# Substitutions in a minibinder against a Frigoribacterium antitoxin

The binder covered a largely helical surface of an antitoxin from Frigoribacterium, spanning nonpolar patches, a phenylalanine-bearing loop and a helix rich in charged side chains. All structures and outcomes here were computed rather than measured, with each substitution's effect deduced from how a model rated the predicted interface.

Target sequence: MSKKIDAALKTLVKALEHHGEVMGDRPLSAKKAGRATERVRQAAAEYTLVVADKTGQPNPFVDFLDPETVRSLRGERDAIAAKKGTGSTEPSSSS

Starting binder, with 65 residues and three helices: PDEEFEQIERILSFLFKEGKISEKIVVSTVSSFFYLSTGGSISEEDAEDYGRRFLERIKEQLKRN

Co-folded model of the target and the binder:
């Protein structure tokens, strides 16, 4: 057991809960959303470092999402981001 | 970059499996990270749809052990 792991976990969970509250508020503030997201990112990075240090494993979370799943999800994100006028208003074959 | 986003996805999968965070938190976190990673160029609806797909993927993975 490590008090550092437990503290870093609690910080991460609180950051995630706060982020969820910010994302649920309306109207959504881009500045608040950005700060809440950055807090999650920092808390996640710290938690990863503490767990890796205490367990001796350089990437302790690698087994919680299959590499094939990671690649598939990356492809889905790329497809969504690449959409341009993606509605059904103009089929590409007619141009 | 994609690696940082994917590390967040791994941590969320772990925390959800451990019962530390709710389904709502998983979806909202993934949706907002994706939305912001594109500079807001995708719709909020598309970002949320992605977040829900992520949740379903990790629930399927959990079901298989």
């Amino acid at each position: 057991m490590s008090k550092k792991i437990d503290a870093a976990l609690k910080t991460l969970v609180k950051a995630l809960e706060h982020h969820g509250e910010v994302m649920g508020d309306r109207p959504l503030s881009a500045k608040k959303a950005g700060r809440a997201t950055e807090r999650v990112r920092q808390a996640a990075a710290e938690y990863t470092l503490v767990v890796a240090d205490k367990t001796g494993q350089p990437n302790p979370f690698v087994d919680f999402l299959d590499p094939e799943t990671v690649r598939s999800l990356r492809g889905e994100r790329d497809a969504i981001a690449a959409k341009k006028g993606t509605g059904s208003t103009e089929p590409s074959s007619s141009s | 970059p994609d690696e940082e986003f994917e590390q967040i996805e791994r941590i969320l999968s772990f925390l959800f499996k451990e019962g530390k965070i709710s389904e709502k938190i998983v979806v909202s976190t993934v949706s907002s990270f994706f939305y912001l990673s594109t500079g807001g160029s995708i719709s909020e609806e598309d970002a949320e749809d992605y977040g829900r797909r992520f949740l379903e993927r990790i629930k399927e993975q959990l079901k298989r052990n």

Each candidate was made by substituting binder residues in the running best, and replaced it only if it ranked higher.

## 1. K24R+F34Y

On binder helix 2, K24 had no steady partner, while F34 lay against target R77 and I80. The pair was predicted to strengthen binding and became the running best. Y34 kept the same partners and R24 found none, but binder R64 now reached target E68 and T69. That distant gain may have helped, though neither substitution could be credited alone.

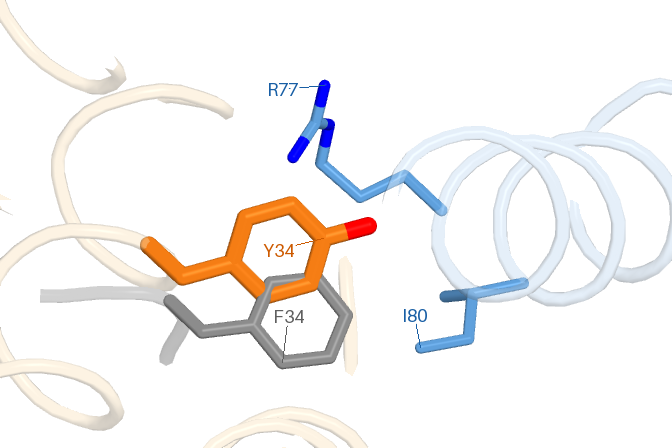
F34Y beside target R77 and I80, with the old side chain gray, the new one orange and target residues blue. Here and below, any dashes link polar atoms that lie close in one sampled model; the text goes by what most predictions agree on, which may be fewer bonds.

## 2. R24K+F33H

Binder R24 had no lasting contact, and F33 rested on target T37, V40 and R41. The candidate ranked lower. H33 no longer reached target R41, which also lost its salt bridge to binder E4. A smaller, more polar ring probably covered this patch less well.

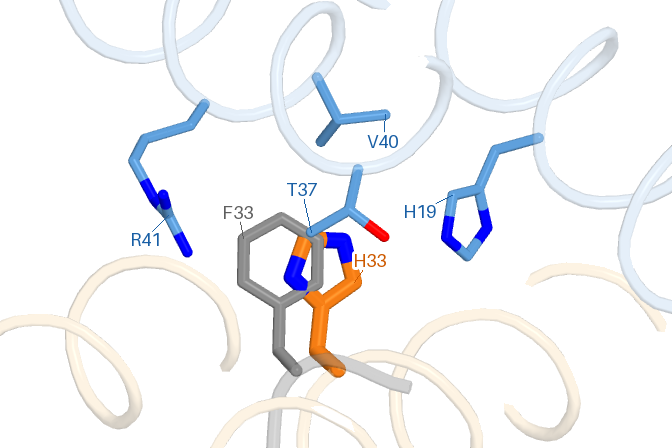
F33H with target H19, T37, V40 and R41.

## 3. F5W+I42F

Binder F5 grazed target R77, and I42, in a binder loop, touched target I80. Enlarging both was predicted to weaken binding. W5 remained marginal, while F42 spread across target I80, A81 and K84. These added contacts did not explain the decline.

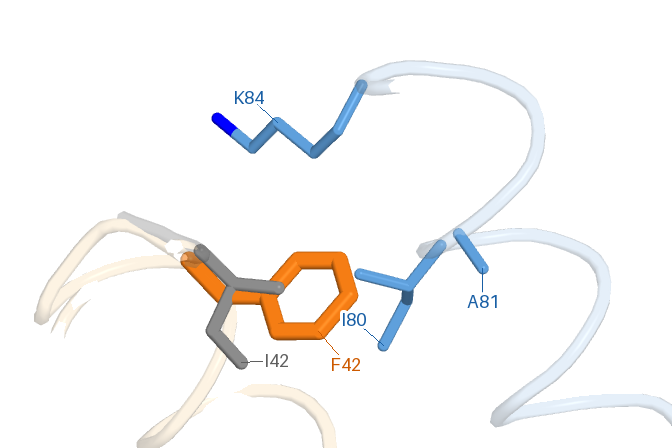
I42F with target I80, A81 and K84.

## 4. Q7D+Q61N

Binder Q7 brushed target T48 and F61. Q61, on binder helix 3, hydrogen-bonded to target T69 and the backbone of F64 and D66, while lying against L65 and D66. This candidate ranked far lower. D7 had no steady partner, N61 only skimmed the target, and binder R64 let go of target E68 and T69. Asparagine, one carbon shorter than glutamine, probably could not span the same partners.

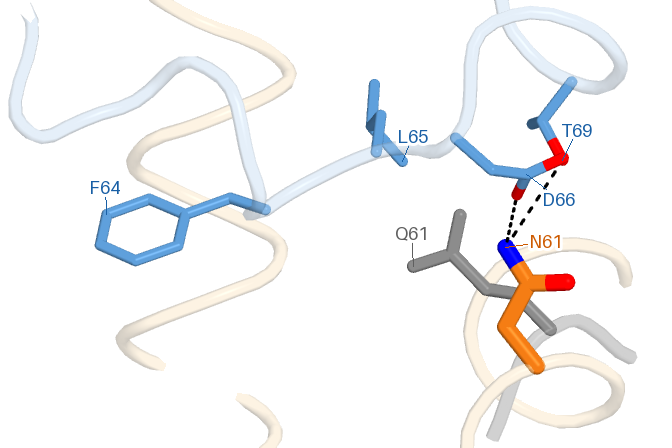
Q61N with target F64, L65, D66 and T69.

## 5. I8W+Y50W

Binder I8 lightly touched target A44. Y50, on binder helix 3, sat among target L73, E76, R77 and I80 and hydrogen-bonded to R77. Predicted binding weakened greatly. W8 gained packing on target V40, R41 and A44, while W50 kept its neighbors but lost the hydrogen bond. The missing hydroxyl or the bulk of two indoles could have been responsible.

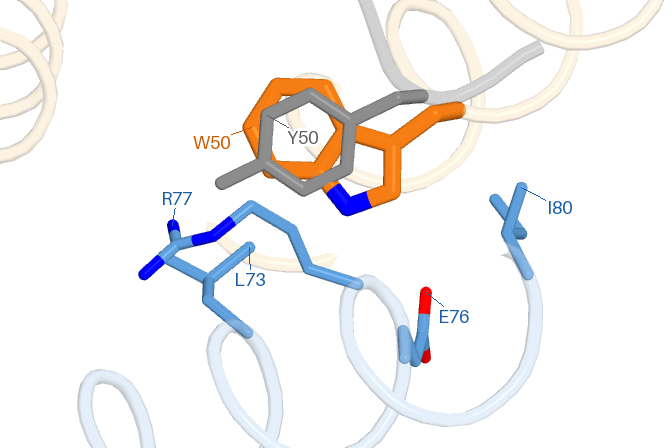
Y50W with target L73, E76, R77 and I80.

## 6. R10F+S13A

On binder helix 1, R10 lay along target F61, V62 and L65, and S13 hydrogen-bonded to the backbone of target F64. The ranking was about the same, so neither substitution was kept. F10 added target V70, while A13 lost the hydrogen bond and touched target F64 and L65. Extra nonpolar contact may have offset the losses.

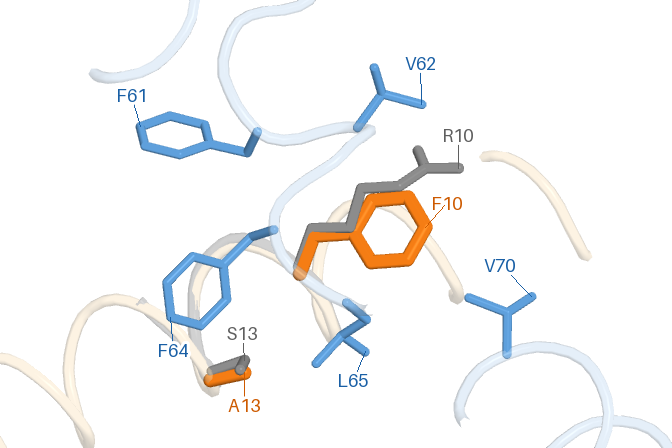
R10F and S13A with target F61, V62, F64, L65 and V70.

## 7. K20R

K20, in a binder loop, made glancing contact with target L9 and V13. Predicted binding was essentially unchanged, and lysine stayed. Arginine met the same residues just as lightly, suggesting that either long, positive side chain suited this edge.

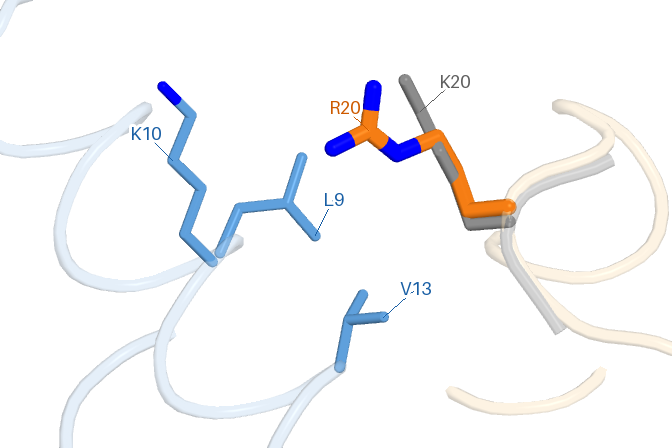
K20R with target L9, K10 and V13.

## 8. T29Q+Q61K

T29, on binder helix 2, touched target L16, while binder Q61 held the target's F64–D66 loop segment and T69. The pair ranked far lower. Q29 added hydrogen bonds to target H19 and the L16 backbone. K61 kept the bond to target T69 and formed a salt bridge with D66, but lost both backbone bonds. The new charge pair apparently could not replace them, although T29Q may have shared the blame.

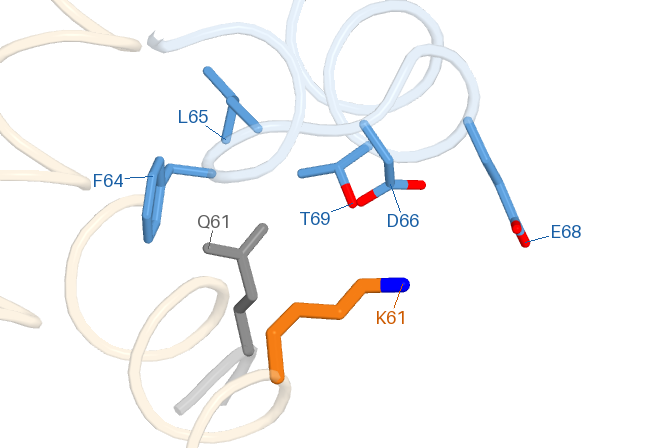
Q61K with target F64, L65, D66, E68 and T69.

## 9. Q61W

Binder Q61, with its bonds to the target loop and T69, was replaced on its own. Tryptophan was predicted to weaken binding. It rested on target F64 without those hydrogen bonds, and binder R64 lost contacts with target D66, E68 and T69. Aromatic packing seemed a poor exchange for this polar network.

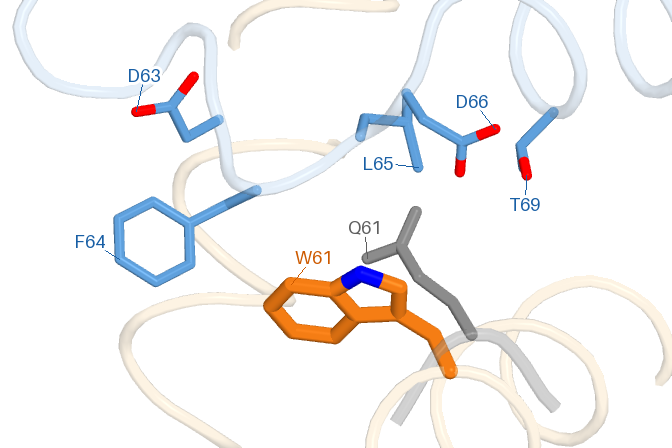
Q61W with target D63, F64, L65, D66 and T69.

## 10. E6Q

E6, on binder helix 1, formed salt bridges with target R74 and R77. Its neutral counterpart ranked higher and was carried forward. Q6 only brushed target L65 and V70, and both bridges disappeared, as did one between binder E9 and target R77. The contacts did not explain the gain, but the bridges were apparently dispensable.

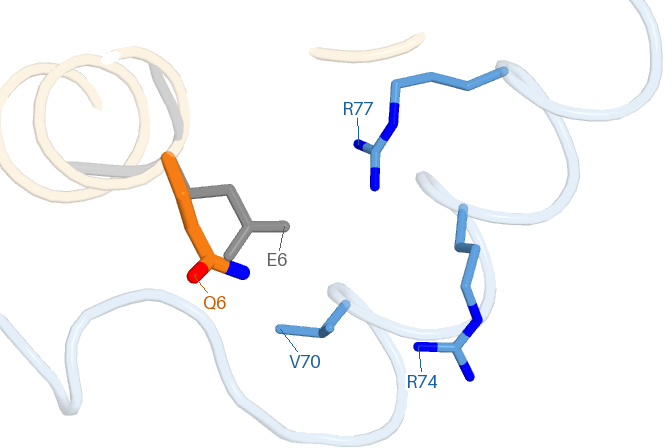
E6Q with target V70, R74 and R77.

## 11. I21T+Q61Y

Binder loop residue I21 grazed target L16, and binder Q61 bonded to the target loop and T69. The candidate ranked below the running best. T21 stayed peripheral. Y61 lay along the loop and kept the backbone bond to target F64, but not the bonds to D66 and T69, which likely accounted for the drop.

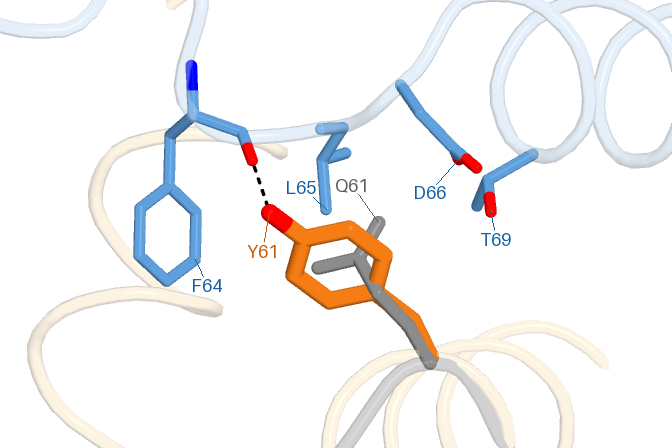
Q61Y with target F64, L65, D66 and T69.

## 12. Q61N

Binder Q61, which linked target F64, D66 and T69, was shortened with no accompanying substitution. This was predicted to weaken binding greatly. N61 bonded to target D66 and T69 but lost both backbone bonds, and binder R64 lost its salt bridges to target D66 and E68. The amide's reach appeared critical, and Q61N alone could have explained candidate 4.

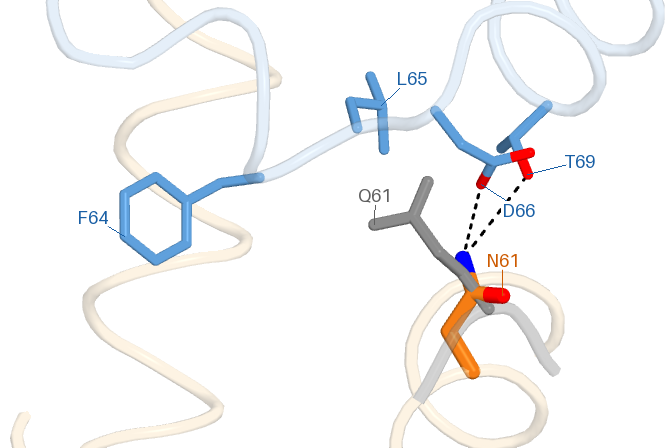
Q61N beside target F64, L65, D66 and T69.

## 13. D46Y+Y50Q

On binder helix 3, D46 touched target I80 and paired with K83, while Y50 nestled among target L73, E76, R77 and I80. The result ranked far lower. Neither new residue held a steady contact, and binder R53, R57 and Q61 also lost interactions. Removing the ring at position 50 plausibly loosened the whole helix, though the lost salt bridge may also have mattered.

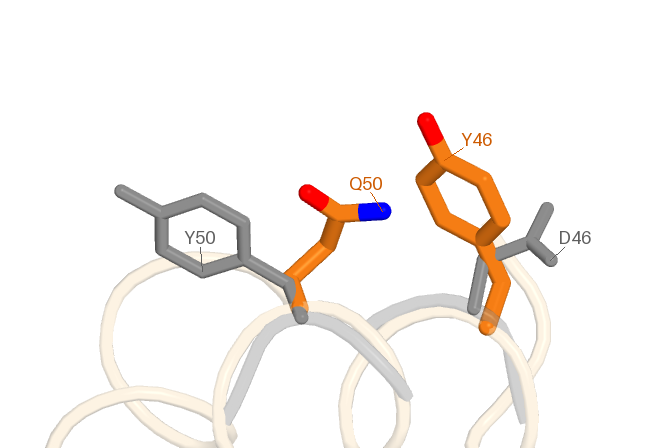
Y50Q and D46Y, with the old binder overlaid on the new pose.

## 14. E4R+R64K

Binder E4 formed a salt bridge with target R41. At the binder's other end, R64 paired with target D66 and E68 and hydrogen-bonded to T69. Much weaker binding was predicted. R4 placed a positive charge near target R41, and K64 scarcely reached target D66. Both repulsion and the loss of arginine's branched bonding group were plausible causes.

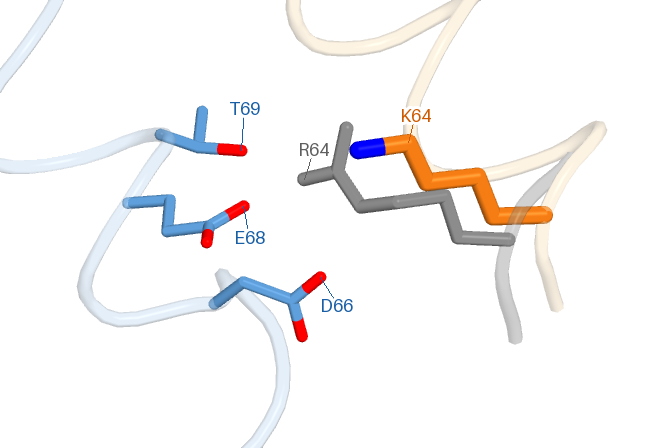
R64K with target D66, E68 and T69.

## 15. R10T+S28Y

Binder R10 stretched over target F61, V62 and L65, while S28, on binder helix 2, skimmed target H19 and G20. This pair ranked lower. Y28 gained packing on target G20, M23 and G24, but T10 retained only target F61. Since phenylalanine had been tolerated in candidate 6, position 10 probably needed size more than charge.

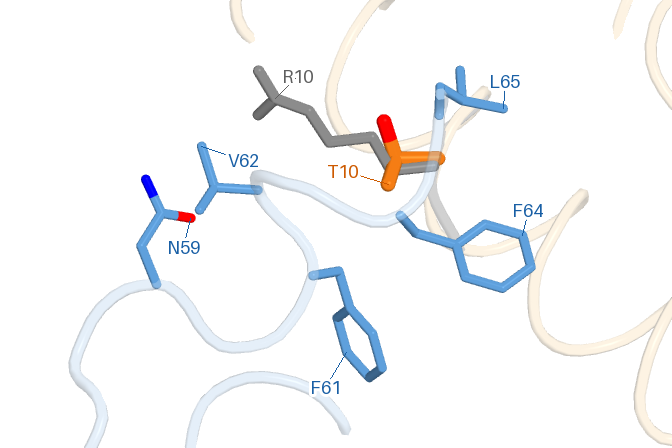
R10T with target N59, F61, V62, F64 and L65.

## 16. I11L+S32T

I11, on binder helix 1, touched target A44 and F61, and S32, on binder helix 2, hydrogen-bonded to target H19. The substitutions were predicted to strengthen binding, and both entered the running best. L11 additionally reached target L12 and Y47, while T32 kept its bond and packed against target H19 and T37. Either may have improved the fit by adding nonpolar contact without giving up a partner.

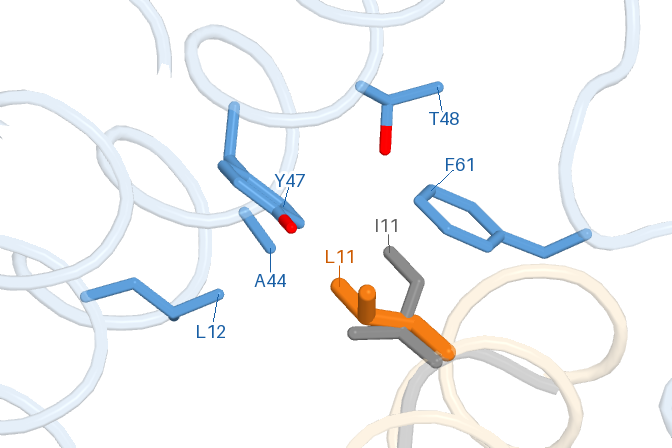
I11L with target L12, A44, Y47, T48 and F61.

## 17. Q61E

Binder Q61, bonded to target T69 and the F64 and D66 backbone, was exchanged for an acid of similar shape. The candidate ranked lower. E61 lost the bond to target F64 and brought a negative charge near D66. Glutamate lacks the amide's hydrogen-bond donor, which, along with repulsion, probably explained the result.

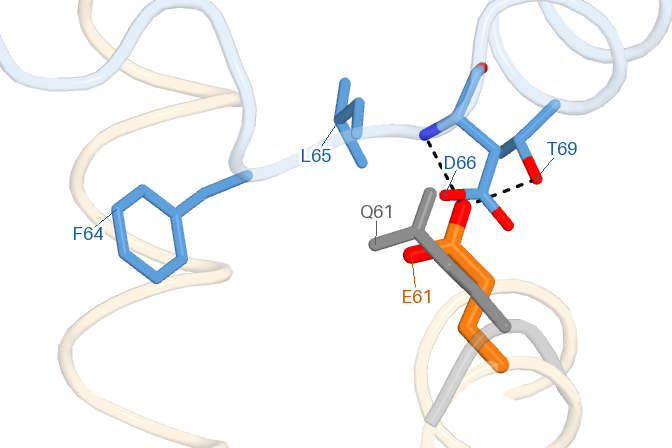
Q61E with target F64, L65, D66 and T69.

## 18. S13W+F54W

Binder S13 bonded to the backbone of target F64, and F54, on binder helix 3, touched target L65 and L73. The two tryptophans were predicted to weaken binding sharply. W13 lay on target F64 and L65 without the hydrogen bond, W54 kept only target L73, and binder R10 lost target V62 and L65. The larger rings may have crowded the loop.

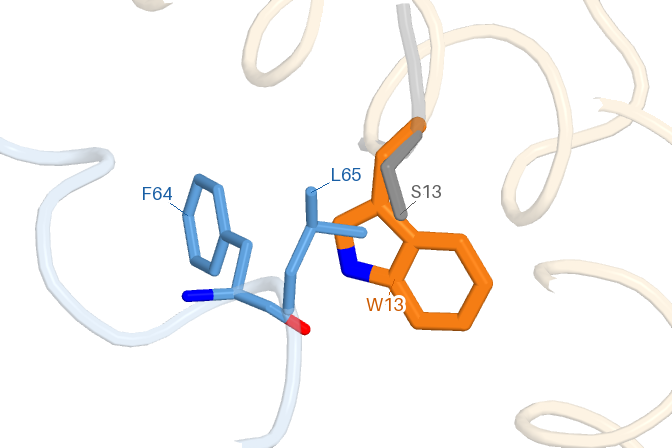
S13W with target F64 and L65.

## 19. T29Y+F33Q

Binder T29 touched target L16, and binder F33 covered target T37, V40 and R41. This candidate ranked lower. Y29 added target H19 and V40, but binder T32 lost its bond to H19, and Q33 made only a hydrogen bond to target T37. As in candidate 2, losing the nonpolar ring at position 33 was a likely cost.

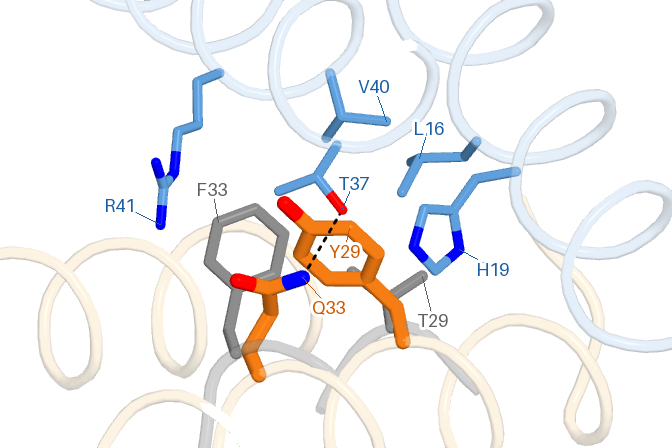
T29Y and F33Q with target L16, H19, T37, V40 and R41.

## The final design

Candidate 16 was the best overall. It carried E6Q+I11L+K24R+S32T+F34Y and ranked far higher than the start, with a confidently predicted interface.

Final sequence: PDEEFQQIERLLSFLFKEGKISERIVVSTVSTFYYLSTGGSISEEDAEDYGRRFLERIKEQLKRN

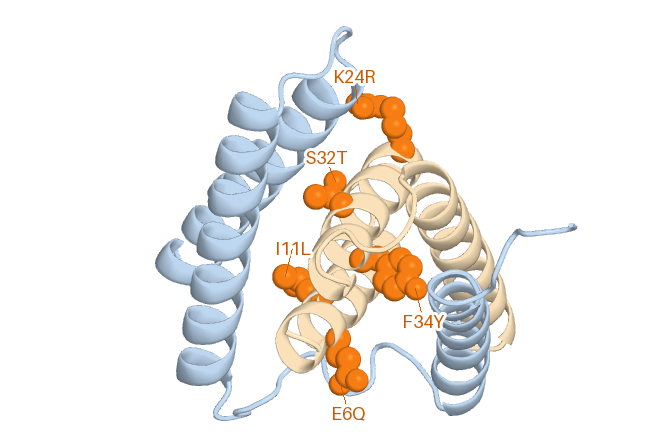
The final complex, with the target pale blue, the binder pale orange and side chains that differ from the start as orange spheres.

## What the target wanted from a binder

The predictions most clearly favored glutamine at binder position 61, where a neutral amide of that length bonded to target T69 and the backbone of both F64 and D66. Shorter, charged and aromatic replacements all ranked lower. Glutamine was also preferred to glutamate at binder position 6, despite the lost salt bridges.

Evidence from paired substitutions was less certain. On binder helix 3, it favored Y50 and F54 against the surface around target L73, and R64 beside the target's acidic D66 and E68. On helix 2, it favored nonpolar F33 over target V40 and the small hydroxyl-bearing T32 at target H19. On helix 1, it favored acidic E4 facing target R41, a long or aromatic side chain at position 10, and L11 among target L12, A44, Y47 and F61.

The predictions generally disfavored added bulk, especially tryptophan, as well as polar replacements for the binder's rings at 33 and 50 and like charges near target R41 or D66. Extra contacts often accompanied a lower rank, and every gain came from conservative substitutions that left the hydrogen bonds to the target loop intact.